Changes to a minibinder against a MarR family regulator

The target is a MarR family transcriptional regulator from Hyphomicrobiales.

Target sequence: MADDELPRVDQQVCFALYSTLHAVNKVYAPLLEPLGLTYPQYLVMLVLWEADDITVKAIGERVYLDSGTLTPLLKRLEASGLLARARDPKDERQVRVSLTQKGGDMRASAKTIPGEIARAMGRSPEDLKAVRKELRRIRNALLGKREKPDKPPKAGSRLDPG

Starting binder sequence: ESELEVFNRELELMLRLERRRLRRLEAERAAGGSGRTEWDIDFTEWLIAILRNLLRFVRRRRRRAANGEDDDDDDFEDVFYP

All structures and effects on binding are computed rather than measured, and reflect how a predictive model judges the interface.

Trial 1. The change is binder asparagine 53 to glutamine, in helix 2, where Asn53 only grazes target Asp66. Grafting it onto the starting design, the first reference, leaves the predicted grip about the same, so the reference stays. Gln53 hydrogen bonds to the backbone of target Tyr64 and Asp66, but the binder shifts and its Leu13 and Leu17 leave target Phe15. Gains and losses may cancel.

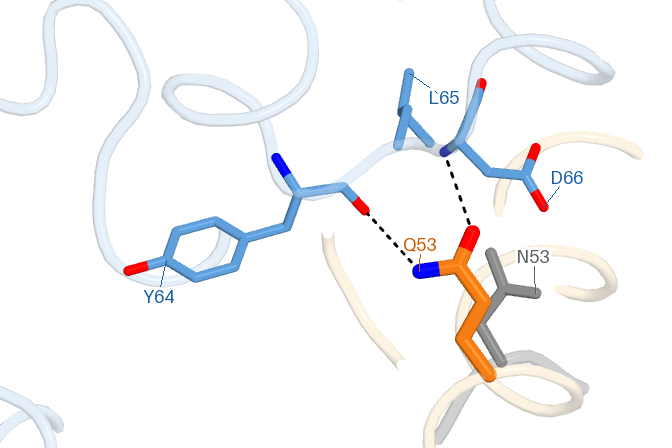
Asparagine 53 to glutamine, with the old side chain gray, the new one orange, and target Tyr64, Leu65 and Asp66 blue. In every panel, a dashed line is a polar contact in that particular model; some don't hold up in repeat predictions, and the text doesn't count them.

Trial 2. Binder glutamate 18 to tryptophan replaces a helix 1 residue that hydrogen bonds to target Tyr18 and His22. The change probably impairs binding severely and is dropped. No reliable pose emerges, so new contacts cannot be read. A bulky indole may suit this polar spot poorly, since it cannot accept hydrogen bonds as a carboxylate does.

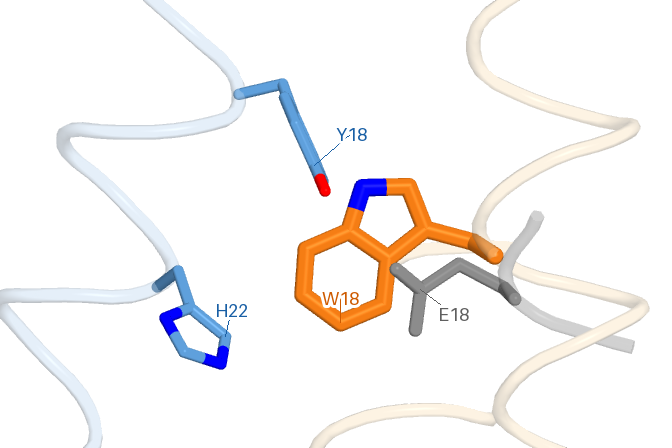
Glutamate 18 to tryptophan, with target Tyr18 and His22.

Trial 3. Binder glutamate 10 to histidine accompanies glutamate 18 to leucine. In helix 1, Glu10 rests against target Gln11, while Glu18 bonds to target Tyr18 and His22. The variant is predicted to be strongly affinity-lowering and is discarded. Again the binder cannot be placed with confidence. Losing the Glu18 hydrogen bonds is a plausible cause, though His10 may contribute.

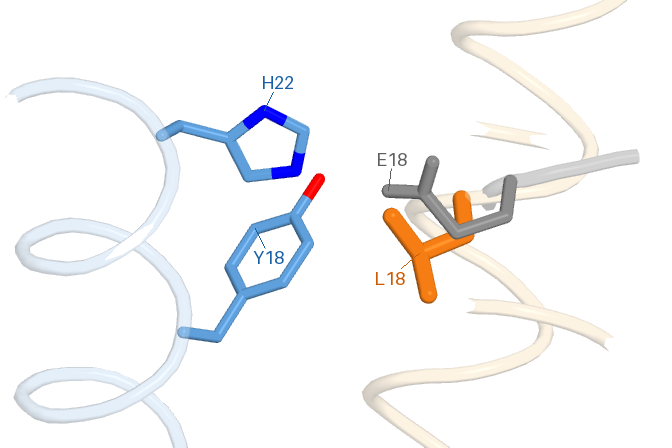
Glutamate 18 to leucine, with target Tyr18 and His22.

Trial 4. Binder tryptophan 39 to tyrosine alters helix 2, where Trp39 lies against target Asn25, Ala29, Thr38 and Tyr39 and bonds to the backbone of target Leu37. In summary, the prediction is a large improvement, and this becomes the reference. The new tyrosine hydrogen bonds to the target's Asn25 side chain and Asn25 and Ala29 backbone, and adds packing against target Leu32. Its smaller ring and hydroxyl seem to match this partly polar surface better.

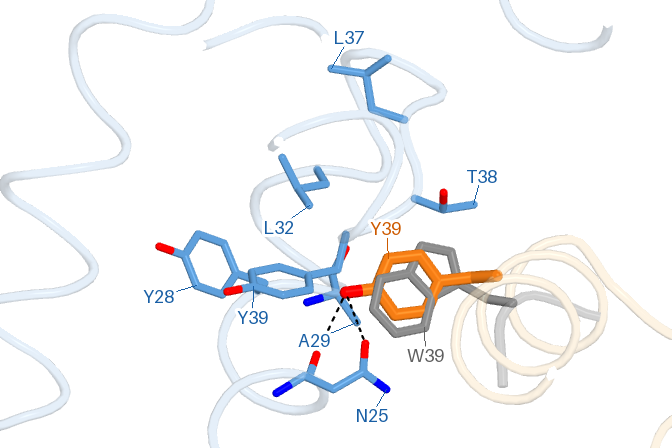
Tryptophan 39 to tyrosine, with target Asn25, Ala29, Leu32, Leu37 and Thr38.

Trial 5. Binder glutamate 18 to glycine comes with phenylalanine 76 to leucine. Glu18 bonds to target Tyr18 and His22, and Phe76, in helix 3, contacts target Tyr64, Leu143 and Lys145. With both on the binder, predicted binding is down against the reference, which stays. Gly18 hardly reaches target Tyr18, and Leu76 loses target Tyr64. Lost hydrogen bonds, a more flexible helix or reduced packing could each be responsible.

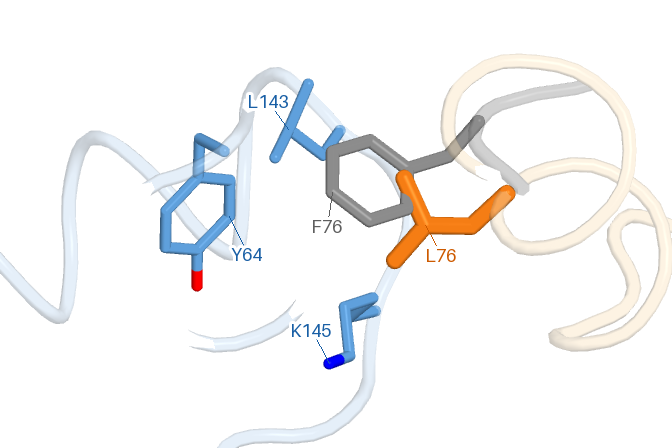
Phenylalanine 76 to leucine, with target Tyr64, Leu143 and Lys145.

Trial 6. Binder tyrosine 39 to serine replaces the residue that bonds to target Asn25 and Ala29 and contacts target Leu32 and Thr38. With this change, the modelled complex seems more loosely bound, so tyrosine stays. Ser39 only brushes target Ala29 and Thr38. A hydroxyl alone appears insufficient without a ring to supply reach and packing.

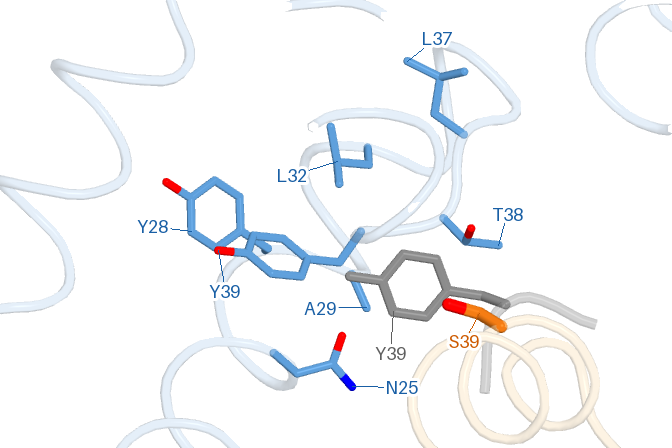
Tyrosine 39 to serine, with target Asn25, Ala29, Leu32 and Thr38.

Trial 7. The binder changes are methionine 14 to phenylalanine and tryptophan 46 to methionine. Met14, in helix 1, touches target Cys14 and Tyr18; Trp46, in helix 2, touches target Leu21, Tyr39, Pro40, Leu43 and Leu65. Grafting both onto the reference improves its predicted grip, making this the new reference. Phe14 adds target Phe15, Met46 keeps target Tyr39, Pro40 and Leu65, and binder Asp42 gains target Pro40 and Leu73. Aromatic packing may help, or flexible methionine may let helix 2 settle, but neither change is tested alone.

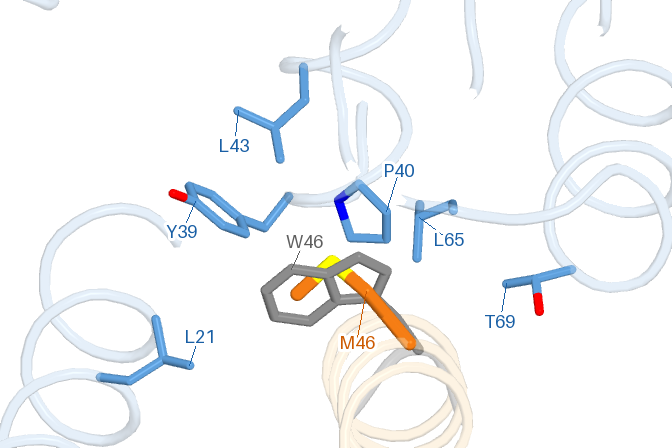
Tryptophan 46 to methionine, with target Leu21, Tyr39, Pro40, Leu43 and Leu65.

Trial 8. Binder aspartate 42 to glutamate lengthens a helix 2 residue that hydrogen bonds to target Thr38 and forms a salt bridge with target Arg76. The change is expected to make little difference to binding and is not kept. Glu42 preserves both interactions and adds a bond to target Gln41, while binder Glu77 loses its salt bridge to target Lys145. Either acid seems to serve here.

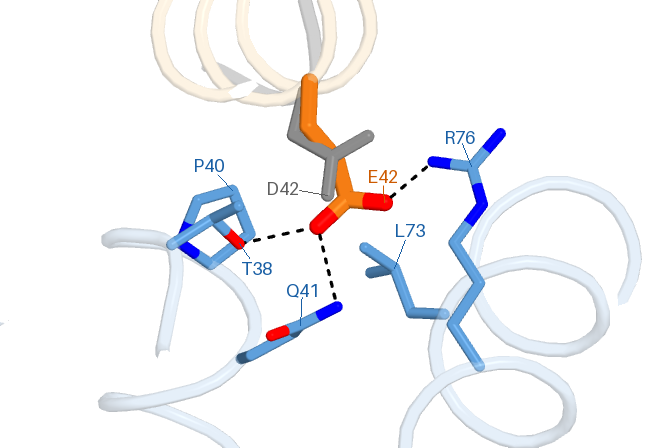
Aspartate 42 to glutamate, with target Thr38, Gln41 and Arg76.

Trial 9. Binder isoleucine 50 to glutamine is paired with phenylalanine 76 to tyrosine. Ile50, in helix 2, leans on target Leu65, and Phe76 on target Tyr64, Leu143 and Lys145. Computed affinity is roughly preserved in this variant, and the reference stands. Gln50 keeps target Leu65 and bonds to the backbone of target Val63, while Tyr76 retains only target Leu143. The new bond may offset lost packing, or both changes may matter little.

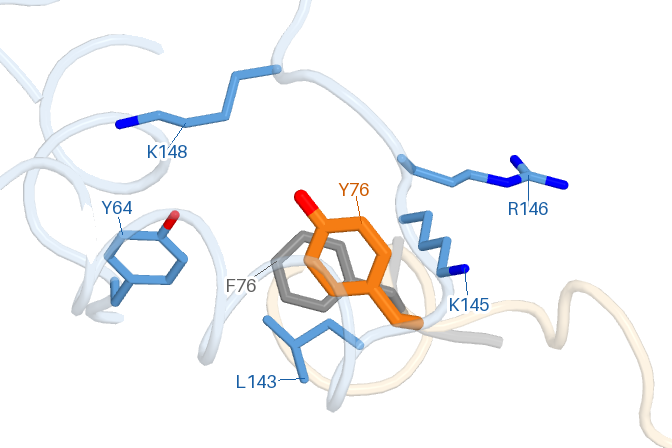
Phenylalanine 76 to tyrosine, with target Tyr64, Leu143 and Lys145.

Trial 10. Binder phenylalanine 14 to tryptophan joins phenylalanine 76 to tryptophan. Phe14 sits against target Cys14, Phe15 and Tyr18, and Phe76 against target Tyr64, Leu143 and Lys145. The prediction amounts to a setback, and neither is kept. Trp14 holds the same partners, but Trp76 loses target Lys145, as does binder Glu77, and binder Phe7 leaves target Leu142. One or both larger rings may disturb neighbouring contacts.

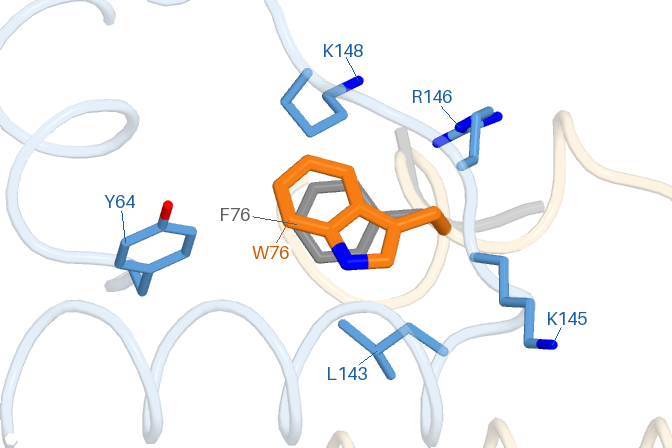
Phenylalanine 76 to tryptophan, with target Tyr64, Leu143 and Lys145.

Trial 11. Binder aspartate 42 to alanine comes with phenylalanine 76 to tyrosine. Asp42 engages target Thr38, Pro40, Leu73 and Arg76, and Phe76 meets target Tyr64, Leu143 and Lys145. With these on the binder, modelled binding is down against the reference, which is retained. Ala42 makes neither the hydrogen bond nor the salt bridge, Tyr76 only skims target Lys145, and the pose moves. Since Tyr76 is tolerated in trial 9, the missing carboxylate is the likelier cause, though it is not isolated.

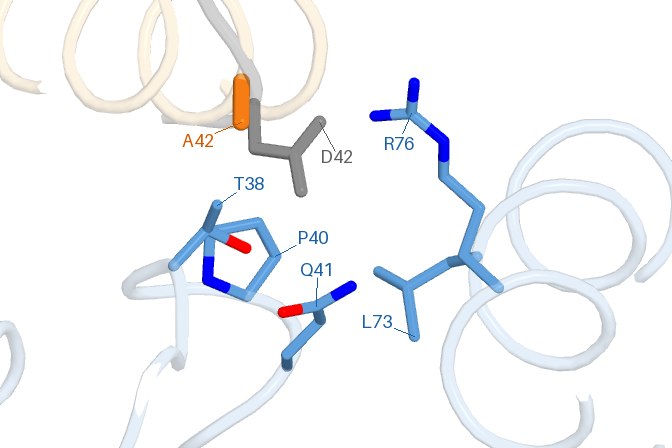
Aspartate 42 to alanine, with target Thr38, Pro40, Leu73 and Arg76.

Trial 12. Binder tyrosine 39 to methionine and leucine 54 to lysine both fall in helix 2. The tyrosine bonds to target Asn25 and Ala29, while Leu54 scarcely meets target Leu143. With the pair, the predicted complex seems far more loosely bound, and both are dropped. Met39 still packs but makes no hydrogen bonds, Lys54 stays marginal, and the binder shifts, its Phe76 leaving target Tyr64 and Leu143. Loss of the tyrosine's bonds would fit trial 6, though the added charge may also matter.

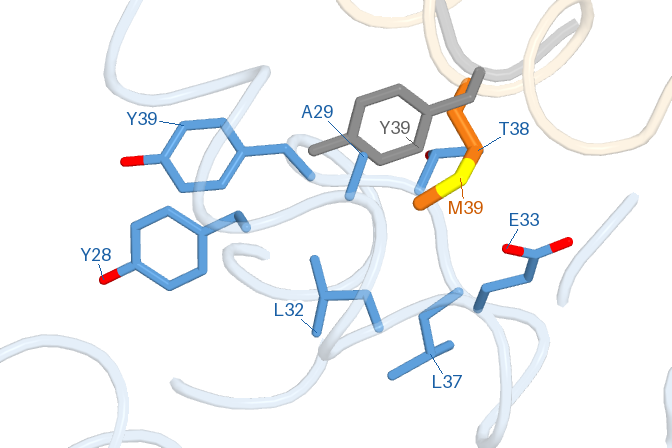
Tyrosine 39 to methionine, with target Ala29, Leu32, Glu33 and Thr38.

Trial 13. Binder isoleucine 50 to glutamine is combined with asparagine 53 to glutamine. Ile50 contacts target Leu65, and Asn53 lightly touches target Asp66. Grafting them onto the reference leaves its computed grip essentially unchanged, and neither is carried forward. Gln50 bonds to the backbone of target Val63 and Tyr64, and Gln53 to target Asp66, while the binder's Glu77 salt bridge disappears. The new bonds may do little more than replace bonds to water.

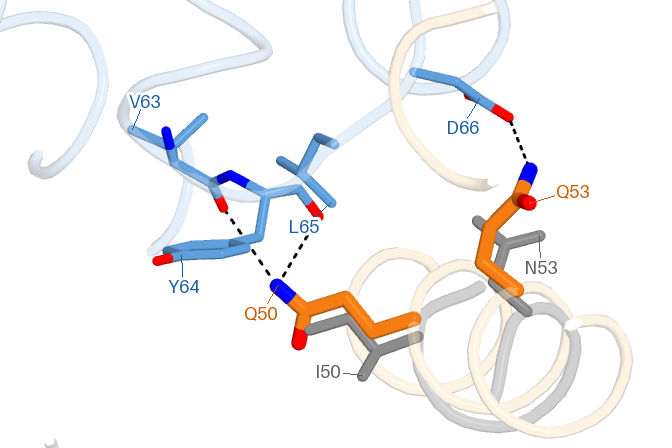
Isoleucine 50 to glutamine and asparagine 53 to glutamine, with target Val63, Tyr64, Leu65 and Asp66.

Trial 14. Binder aspartate 42 to glutamate accompanies aspartate 75 to arginine. Asp42 pairs with target Thr38 and Arg76; Asp75, in helix 3, has no steady target contact. The changes probably make no real difference to binding, and the reference stays. Glu42 keeps those partners and again adds target Gln41, while Arg75 lies near target Arg146. Repulsion there may offset gains elsewhere, but Glu42 alone is also neutral, suggesting Arg75 matters little.

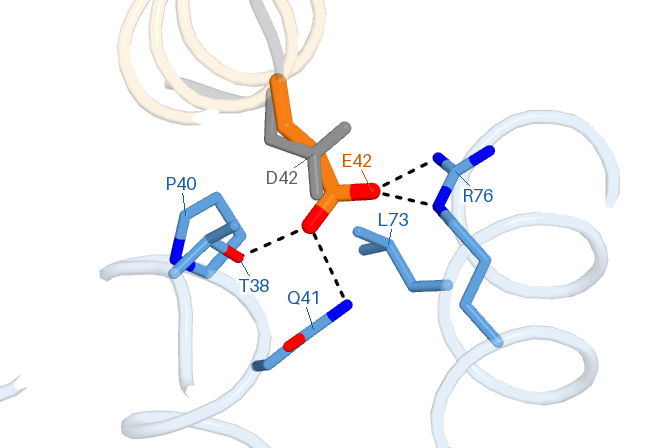
Aspartate 42 to glutamate, with target Thr38, Gln41, Leu73 and Arg76.

Trial 15. Binder tyrosine 81 to phenylalanine alters the terminal loop, where Tyr81 rests on target Gly60 and Glu61 and bonds to the latter's backbone. The variant is predicted to be affinity-preserving and is not adopted. Phe81 keeps both packing contacts without the hydrogen bond, so the hydroxyl appears dispensable.

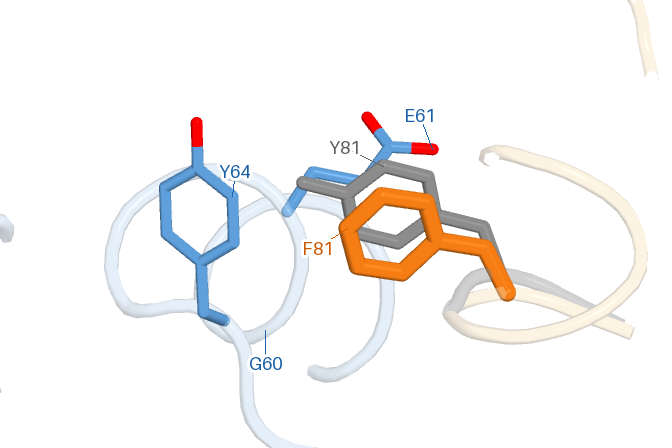
Tyrosine 81 to phenylalanine, with target Gly60, Glu61 and Tyr64.

The best design is the reference from trial 7, carrying tryptophan 39 to tyrosine, methionine 14 to phenylalanine and tryptophan 46 to methionine. Its interface is confidently modelled, and its predicted binding is far better than that of the start.

Final binder sequence: ESELEVFNRELELFLRLERRRLRRLEAERAAGGSGRTEYDIDFTEMLIAILRNLLRFVRRRRRRAANGEDDDDDDFEDVFYP

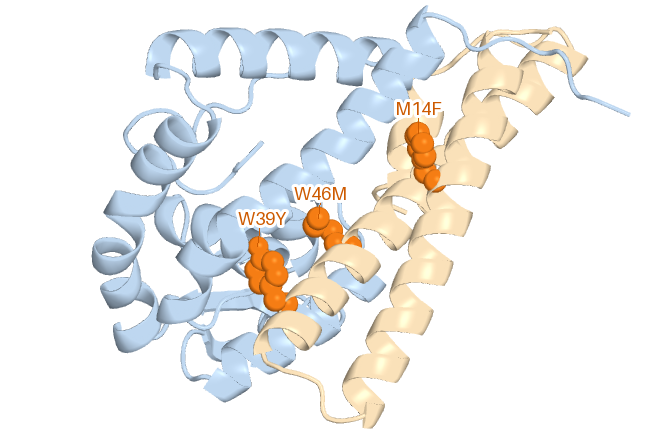
The final complex, with the target pale blue, the binder pale orange and side chains that differ from the start as orange spheres.

The predictions favor a binder that combines hydrophobic packing with a few well-placed polar groups. The clearest preference is tyrosine at binder position 39, packing and hydrogen bonding around target Asn25 and Ala29. They also favor glutamate at binder position 18, facing target Tyr18 and His22, and either acid at binder position 42, facing target Thr38 and Arg76. Binder Phe14 and Met46 are favored as a pair, against the target patches around Phe15 and Pro40. Binder Phe43 and Leu47 pack near target Leu21 and His22 but are untested.

The predictions disfavor replacing binder Glu18 or Tyr39 and, on the evidence of paired changes, removing the acid at 42 or placing tryptophan at both 14 and 76. Extra hydrogen bonds to the target stretch from Val63 to Asp66 bring no predicted gain.